Side-chain changes in a minibinder against flagellar protein FliT

The target is the flagellar protein FliT from Alcaligenaceae.

Target sequence: MLDTPPIVHRYQLIAELSGQMLKLAQANDWDSVISLSRQYCDAVEMLKPLTHLDSGDRAARKTLLTQILDDDARIRNLAAPEMARLGAMLGAMKRHQSVLEAYCNTQPASR

Starting binder sequence: DDEDDERFLESLAELRAAFRALLEVVEPQYEEEEDDEDDEDLRDLFRLQKGVSELDSLVQQMEEIVKARRRLRRRADDD

Co-folded model of the target and the binder:
Amino acid sequence: MLDTPPIVHRYQLIAELSGQMLKLAQANDWDSVISLSRQYCDAVEMLKPLTHLDSGDRAARKTLLTQILDDDARIRNLAAPEMARLGAMLGAMKRHQSVLEAYCNTQPASR
Amino acid sequence: DDEDDERFLESLAELRAAFRALLEVVEPQYEEEEDDEDDEDLRDLFRLQKGVSELDSLVQQMEEIVKARRRLRRRADDD
């Protein structure tokens, strides 16, 4: 008989969601990551009333939490290049505006 | 297409909310386990705290990108 304690089951769901979020972040599908993050929050809310752990449950939680934290770190590492790309696009827009302002403001006076 | 940076900001904010919610659940559980804590448990808690802090920093940076882009677009539209 393998009854999964409710708290371990909730951590299993969170671990599954974090793994799916990593896969979608690797595919650059951040819209789906948003949707899964909301399900993740719902699963975490189900943890709040489940505060009692025996030693077997603590070992299972440790394994699942380590998996979640590994996935979390990989997702964060994938977010950084995307933010760098968006920042680079902003820098290009600023350079275009600066060139336009210099051109307009420093054009030779018409004689 | 210009909604891409706003949607990405939303994704970072949702990730931050998710990982912060997990921290708020996990932290009290570890505090209740004071007699059974070991170095690996404290390391896991630290990793979670650090992850939330890093996401908070990413959200703040992305908010500045979105604000700056809005200012540039508004100036272009006013011309």

Every structure and binding outcome described here is a computational prediction, not a measurement.

The first design changes the binder by Ala17Arg, Phe19Ala and Leu48Ser. Originally, Ala17 grazes target Cys41, Phe19 lies against target Tyr40 and Asp72, and Leu48 meets target Leu69. The calculation strongly disfavors the combination. All three replacements make only marginal contact and the binder shifts, perhaps because two hydrophobic supports disappear together. The starting design remains the parent, the basis for further changes.

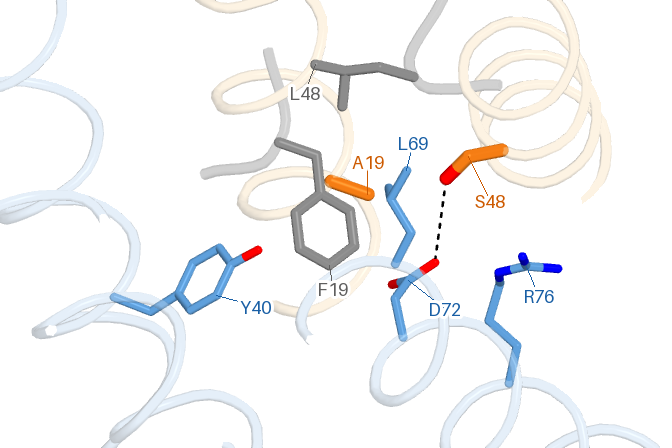
Phe19Ala and Leu48Ser are shown with old side chains in gray, new ones in orange, and target Tyr40, Leu69, Asp72 and Arg76 in blue. The close-ups each come from a single predicted structure, whose polar contacts are dashed; the description keeps to bonds found in a majority of the models.

The next design combines Ala17Val, beside target Cys41, with Leu22Trp and Arg47Asn. Leu22 rests on target Tyr40 and Val44, while Arg47 hydrogen-bonds to the target's Leu69 backbone and pairs with its Asp70. The modelled interface deteriorates sharply. The binder cannot be placed reliably, so no contacts explain the result.

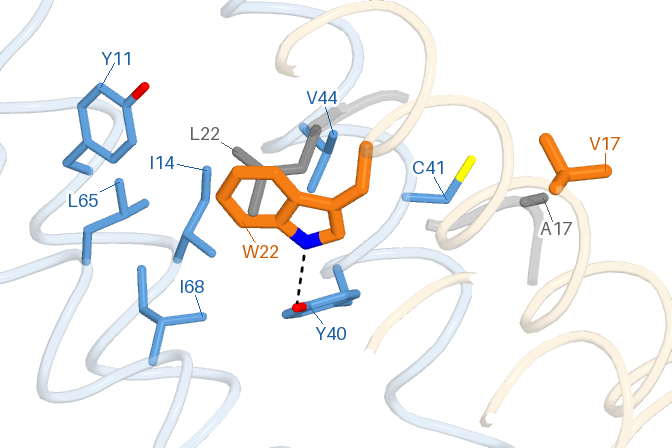
Leu22Trp and Ala17Val appear with target Tyr40, Cys41 and Val44.

Ala18Val, Leu22Arg and Glu40Asn alter contacts with target Tyr40 and Val44 and a salt bridge to target Lys62. This set is computed to be highly unfavorable. Again no dependable placement emerges, although burying a charge at binder position 22 is a plausible cost.

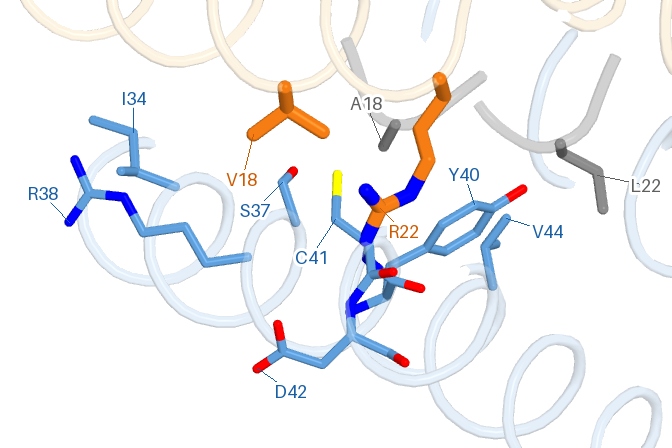
Leu22Arg and Ala18Val are overlaid on the parent's pose near target Ser37, Tyr40 and Val44.

Arg7Tyr, Glu32Lys, Arg47Trp and Leu58Gly replace residues that respectively pair with target Asp31, brush Thr51, pair with Asp70 and cover Met83. The modelled interaction gets much weaker. Binder Tyr7 hydrogen-bonds to Asp31, but both salt bridges vanish and Gly58 scarcely reaches Met83. These losses may be compounded by glycine's tendency to destabilize helices.

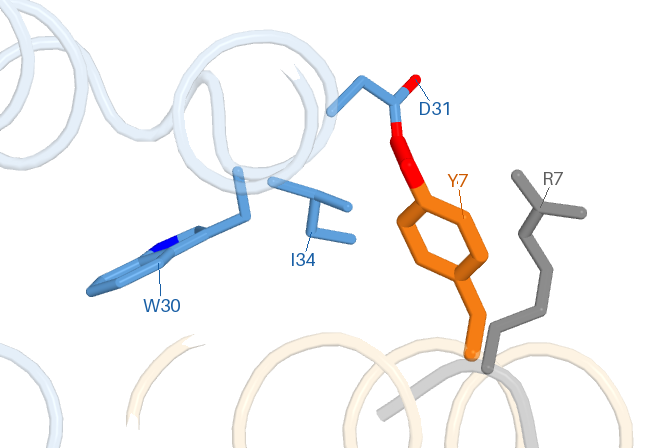
Arg7Tyr is shown near target Trp30, Asp31 and Ile34, with the parent overlaid on the new pose.

Phe19Arg, Leu22Phe and Arg69Lys change two residues bordering target Tyr40 and one touching target Met93. The modelled interaction is essentially unchanged, and the parent is retained. Arg19 hydrogen-bonds to target Tyr40 and forms a salt bridge with Asp72, Phe22 additionally reaches target Tyr11, Ile14, Leu65 and Ile68, and Lys69 stays on Met93. Losses elsewhere, including binder Leu15 against target Ile75, may offset the gains.

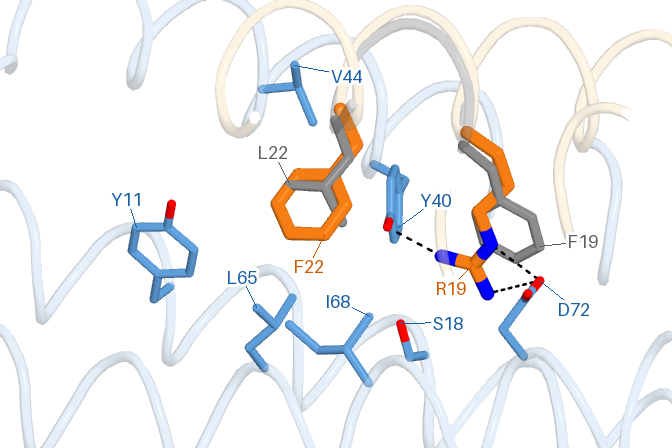
Leu22Phe and Phe19Arg appear among target Tyr11, Tyr40, Val44, Ile68 and Asp72.

Glu10Phe and Glu14Asp alter two salt-bridge partners of target Arg38, while Gln29Val replaces a residue hydrogen-bonded to target Tyr11 and Arg61. The design is disfavored by the calculation. The binder shifts, and although Asp14 keeps its bridge, Phe10 finds no stable partner and Val29 touches Arg61 without hydrogen bonding. The lost polar contacts may have helped align the first helix.

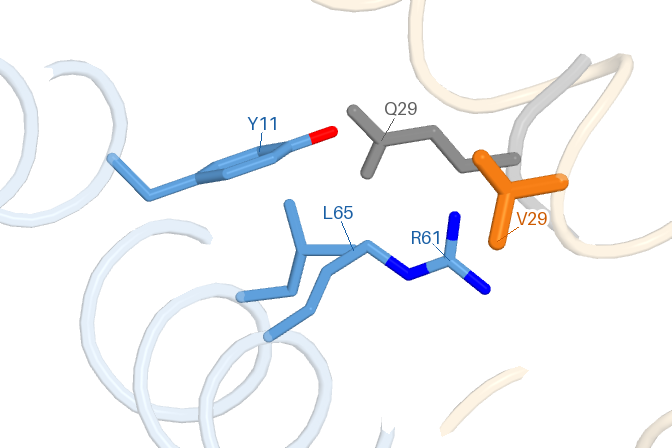
Gln29Val is shown near target Tyr11, Arg61 and Leu65, with the parent overlaid on the new pose.

Ser11Ala, Gln49Lys and Ala68Gln come next. Ser11 sits against target Trp30 and Ile34, Gln49 has no consistent partner, and Ala68 touches target Leu90. The modelled interface improves, and this design becomes the parent. Ala11 keeps the same neighbors, Gln68 extends to target Lys94, and Lys49 remains unengaged. Alanine plausibly suits both the helix and the nonpolar patch better than serine, though its effect is not isolated.

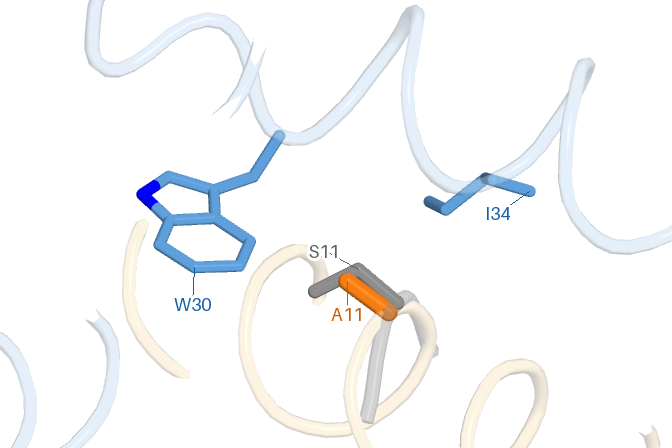
Ser11Ala appears beside target Trp30 and Ile34.

Glu34Gly and Asp39Leu, at positions without lasting target contact, accompany Leu58Met and Arg69Leu, where the old residues touch target Met83 and Met93 respectively. The calculation favors this design, and all four changes are carried forward. Met58 spans target Arg76 and Met83, and binder Leu69 settles against target Met89 and Leu90, while Gly34 and Leu39 stay unengaged. Binder Leu12 also gains contact with Met83. A better fit to this largely hydrophobic surface is a likely explanation.

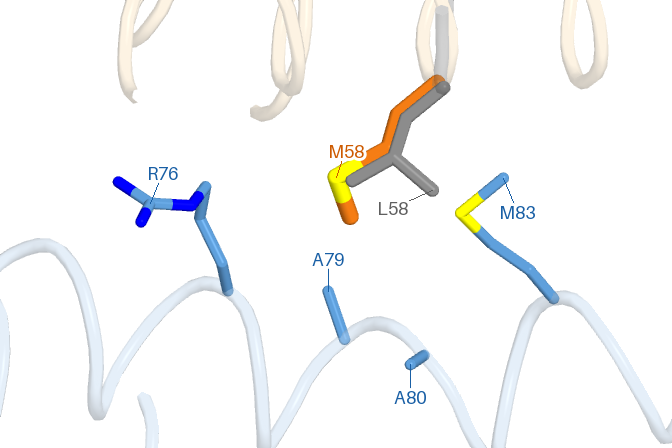
Leu58Met is shown with target Arg76, Ala79, Ala80 and Met83.

Ala18Gln, Phe19Ala and Glu54Arg are applied to this parent, in which Ala18 touches target Tyr40, Phe19 meets target Leu69 and Asp72, and Glu54 pairs with target Arg76. The modelled interaction gets weaker. Gln18 reaches target Met21 and hydrogen-bonds to Ser37, but Ala19 loses contact and Arg54 only skims Arg76. Exchanging a salt bridge for neighboring positive charges probably contributes.

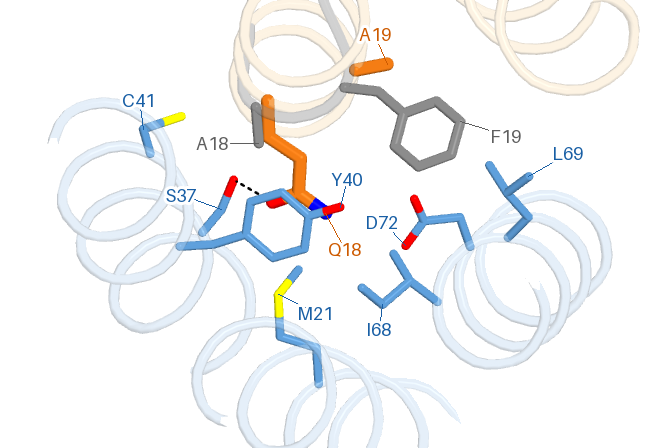
Ala18Gln and Phe19Ala appear with target Met21, Ser37, Tyr40, Leu69 and Asp72.

Arg7Leu, Ala18Lys, Gln29Glu and Leu55Ile affect, on the target side, the salt bridge to Asp31, packing against Tyr40, hydrogen bonds to Tyr11 and Arg61, and contact with Arg76. The result is computed to be very unfavorable. The binder moves, and while Ile55 gains target Asp72 and Ile75, the other three replacements disengage. The new charges and the missing salt bridge may together dislodge the first helix.

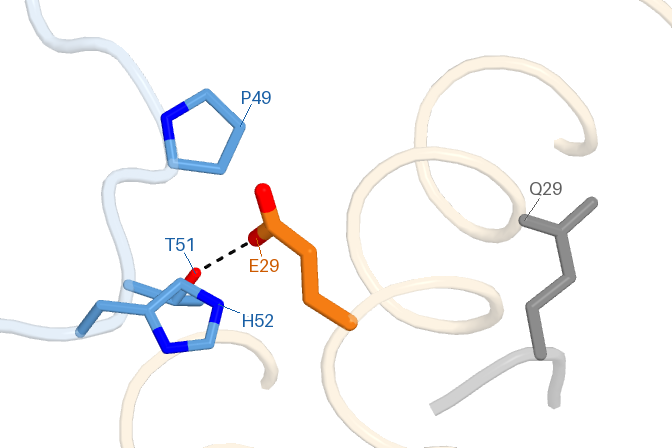
Gln29Glu is shown with target Pro49, Thr51 and His52, with the parent overlaid on the new pose.

Another design carries Glu14Asp, Leu15Met, Arg47Met and Glu54Ala. Leu15 lies against target Val33 and Ile75, and the three charged residues pair with target Arg38, Asp70 and Arg76. The modelled interface deteriorates. Asp14 now hydrogen-bonds to target Ser37 and Met15 touches target Met21 and Ile75, which apparently cannot make up for losing all three bridges.

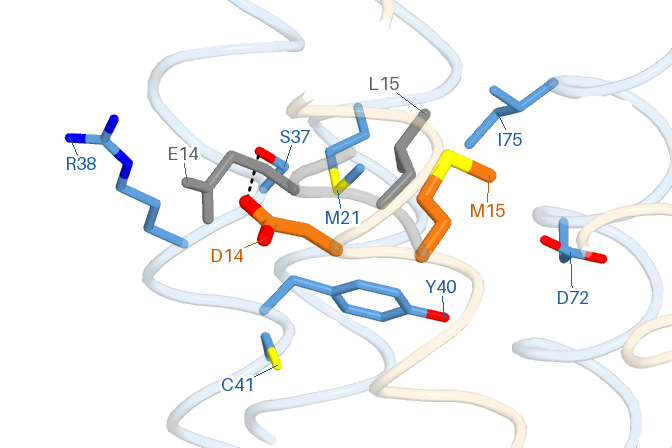
Leu15Met and Glu14Asp appear near target Met21, Ser37, Arg38 and Ile75.

Asp44Thr, Arg47Asn, Gln61Leu and Met62Phe all lie on the binder's second helix. Asp44 and Arg47 touch target Leu69, the latter also pairing with Asp70, while Gln61 and Met62 touch target Met83. The calculation disfavors the set. Thr44 moves to target Leu65, Leu61 stays on Met83 and Phe62 adds target Glu82. Asn47 gives up the salt bridge, which is one possible cause.

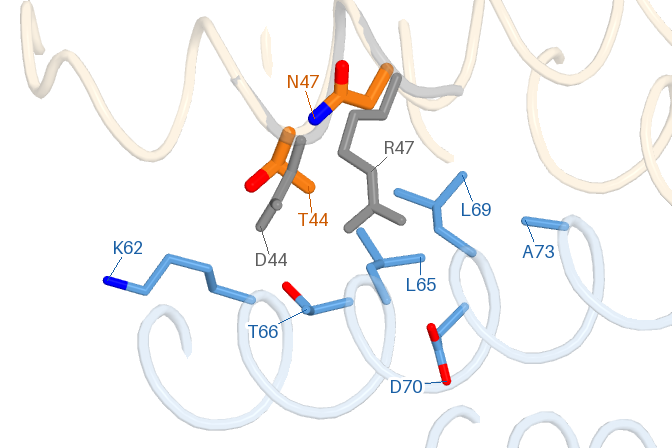
Asp44Thr and Arg47Asn are shown with target Leu65, Leu69 and Asp70.

Ala18Gln and Phe19Ala recur at the positions facing target Tyr40, Leu69 and Asp72, now with Ile65Leu, where the isoleucine touches target Leu86 and Leu90. The combination is computed to be about neutral, so the parent stays. Binder Leu65 preserves those contacts, Gln18 again hydrogen-bonds to target Ser37, and Ala19 again disengages. This points to Glu54Arg as the earlier liability, unless Ile65Leu is compensating here.

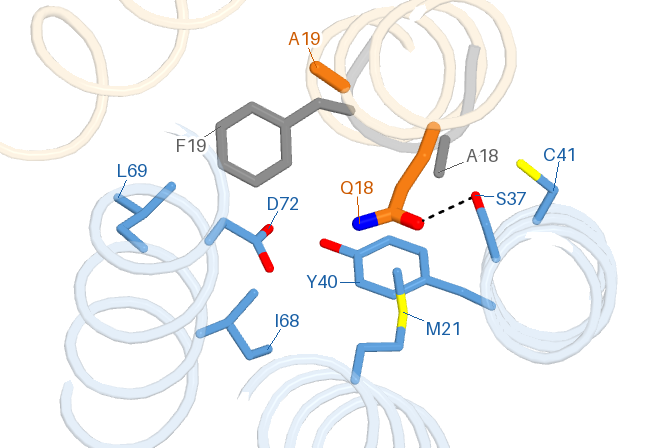
Ala18Gln and Phe19Ala are drawn among target Met21, Ser37, Tyr40 and Asp72.

Leu22Ile, Arg47Phe and Met62Trp replace the respective partners of target Tyr40 and Val44, of Leu69 and Asp70, and of Met83 and Leu86. The modelled interaction gets far weaker. Ile22 trades target Tyr40 for Ile14, and Phe47 keeps its packing but lacks the salt bridge. Trp62 adds target Glu82 while binder Phe8 loses Met83, so crowding may also play a part.

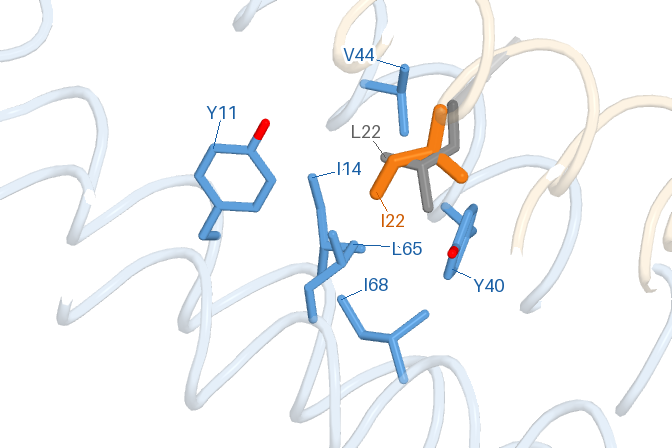
Leu22Ile appears with target Ile14, Tyr40 and Val44.

Glu10Tyr, Leu22Asn, Glu32Arg and Gln68Ile alter, on the target side, a salt bridge to Arg38, packing against Tyr40 and Val44, a glancing contact with Thr51 and a hydrogen bond to Lys94. The design is computed to be unfavorable. Tyr10 and Ile68 of the binder keep only packing contacts, Arg32 is unengaged, and Asn22 hydrogen-bonds to target Tyr40. That bond seems insufficient to replace the lost packing and polar pairs.

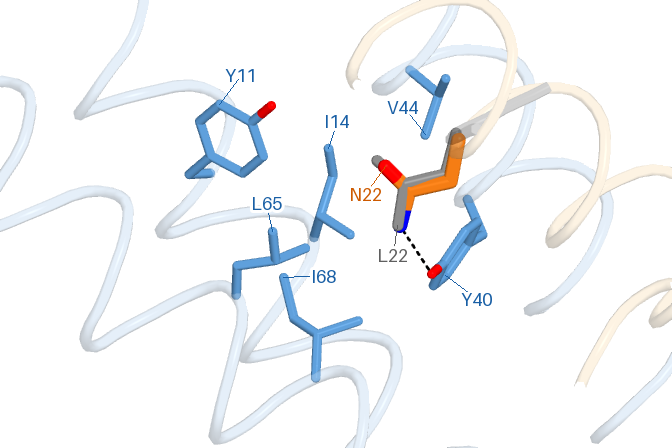
Leu22Asn is shown among target Tyr11, Ile14, Tyr40 and Val44.

Ala11Gly, Ala17Val, Gln29Trp and Gln68Asn replace two alanines, one against target Trp30 and Ile34 and one grazing Cys41, and two glutamines hydrogen-bonded to target Tyr11, Arg61 and Lys94. The modelled interface deteriorates greatly. Gly11 and Val17 make only faint contact, while Trp29 and Asn68 retain packing without the hydrogen bonds. The missing bonds and a flexible glycine probably share responsibility.

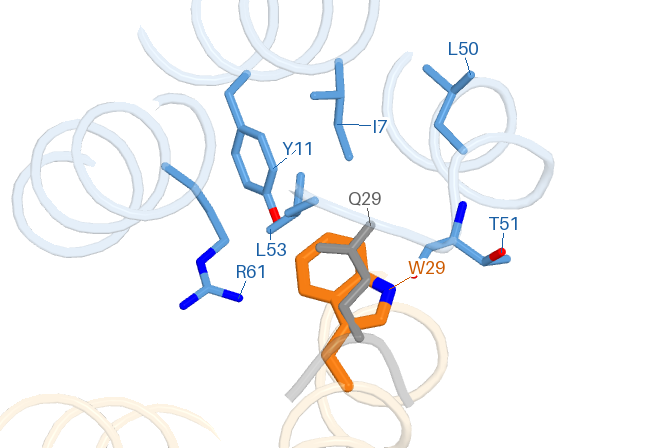
Gln29Trp appears with target Tyr11, Leu53 and Arg61.

The design most favored by the calculation differs from the start by Ser11Ala, Glu34Gly, Asp39Leu, Gln49Lys, Leu58Met, Ala68Gln and Arg69Leu, and its interface is predicted with confidence.

Final binder sequence: DDEDDERFLEALAELRAAFRALLEVVEPQYEEEGDDEDLEDLRDLFRLKKGVSELDSMVQQMEEIVKQLRRLRRRADDD

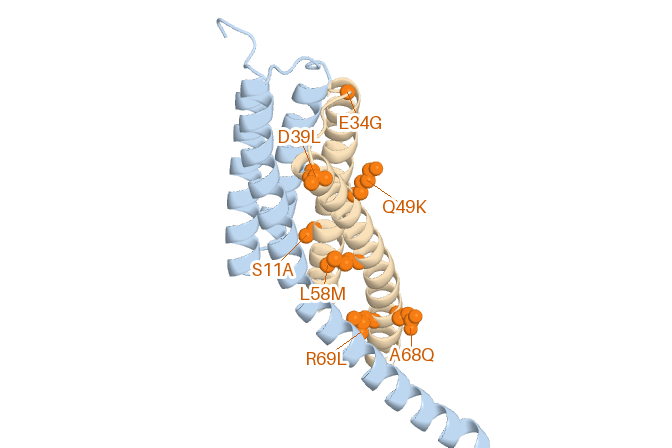
The final complex shows the target in pale blue, the binder in pale orange and the changed side chains as orange spheres.

Against FliT, the predictions favor two helices with closely fitted nonpolar faces. On the first, binder Phe8 and a small Ala11 cover target Trp30, Leu15 meets target Val33 and Ile75, and position 22 suits leucine, or possibly phenylalanine, against target Tyr40 and Val44. Binder positions 18 and 19 tolerate some variation. On the second helix, Met58, Met62, Ile65, Leu69 and Leu72 follow the target's hydrophobic stretch from Met83 to Met93.

Around this packing, the predictions favor binder glutamates at 10 and 14 for target Arg38 and at 54 for Arg76, arginines at 7 and 47 for target Asp31 and Asp70, and hydrogen-bonding glutamines at 29 and 68. They argue against removing these polar partners, placing glycine at helical contact positions, or putting tryptophan, isoleucine or a polar side chain at 22. Because every design combines several changes, each preference at a single position remains an inference.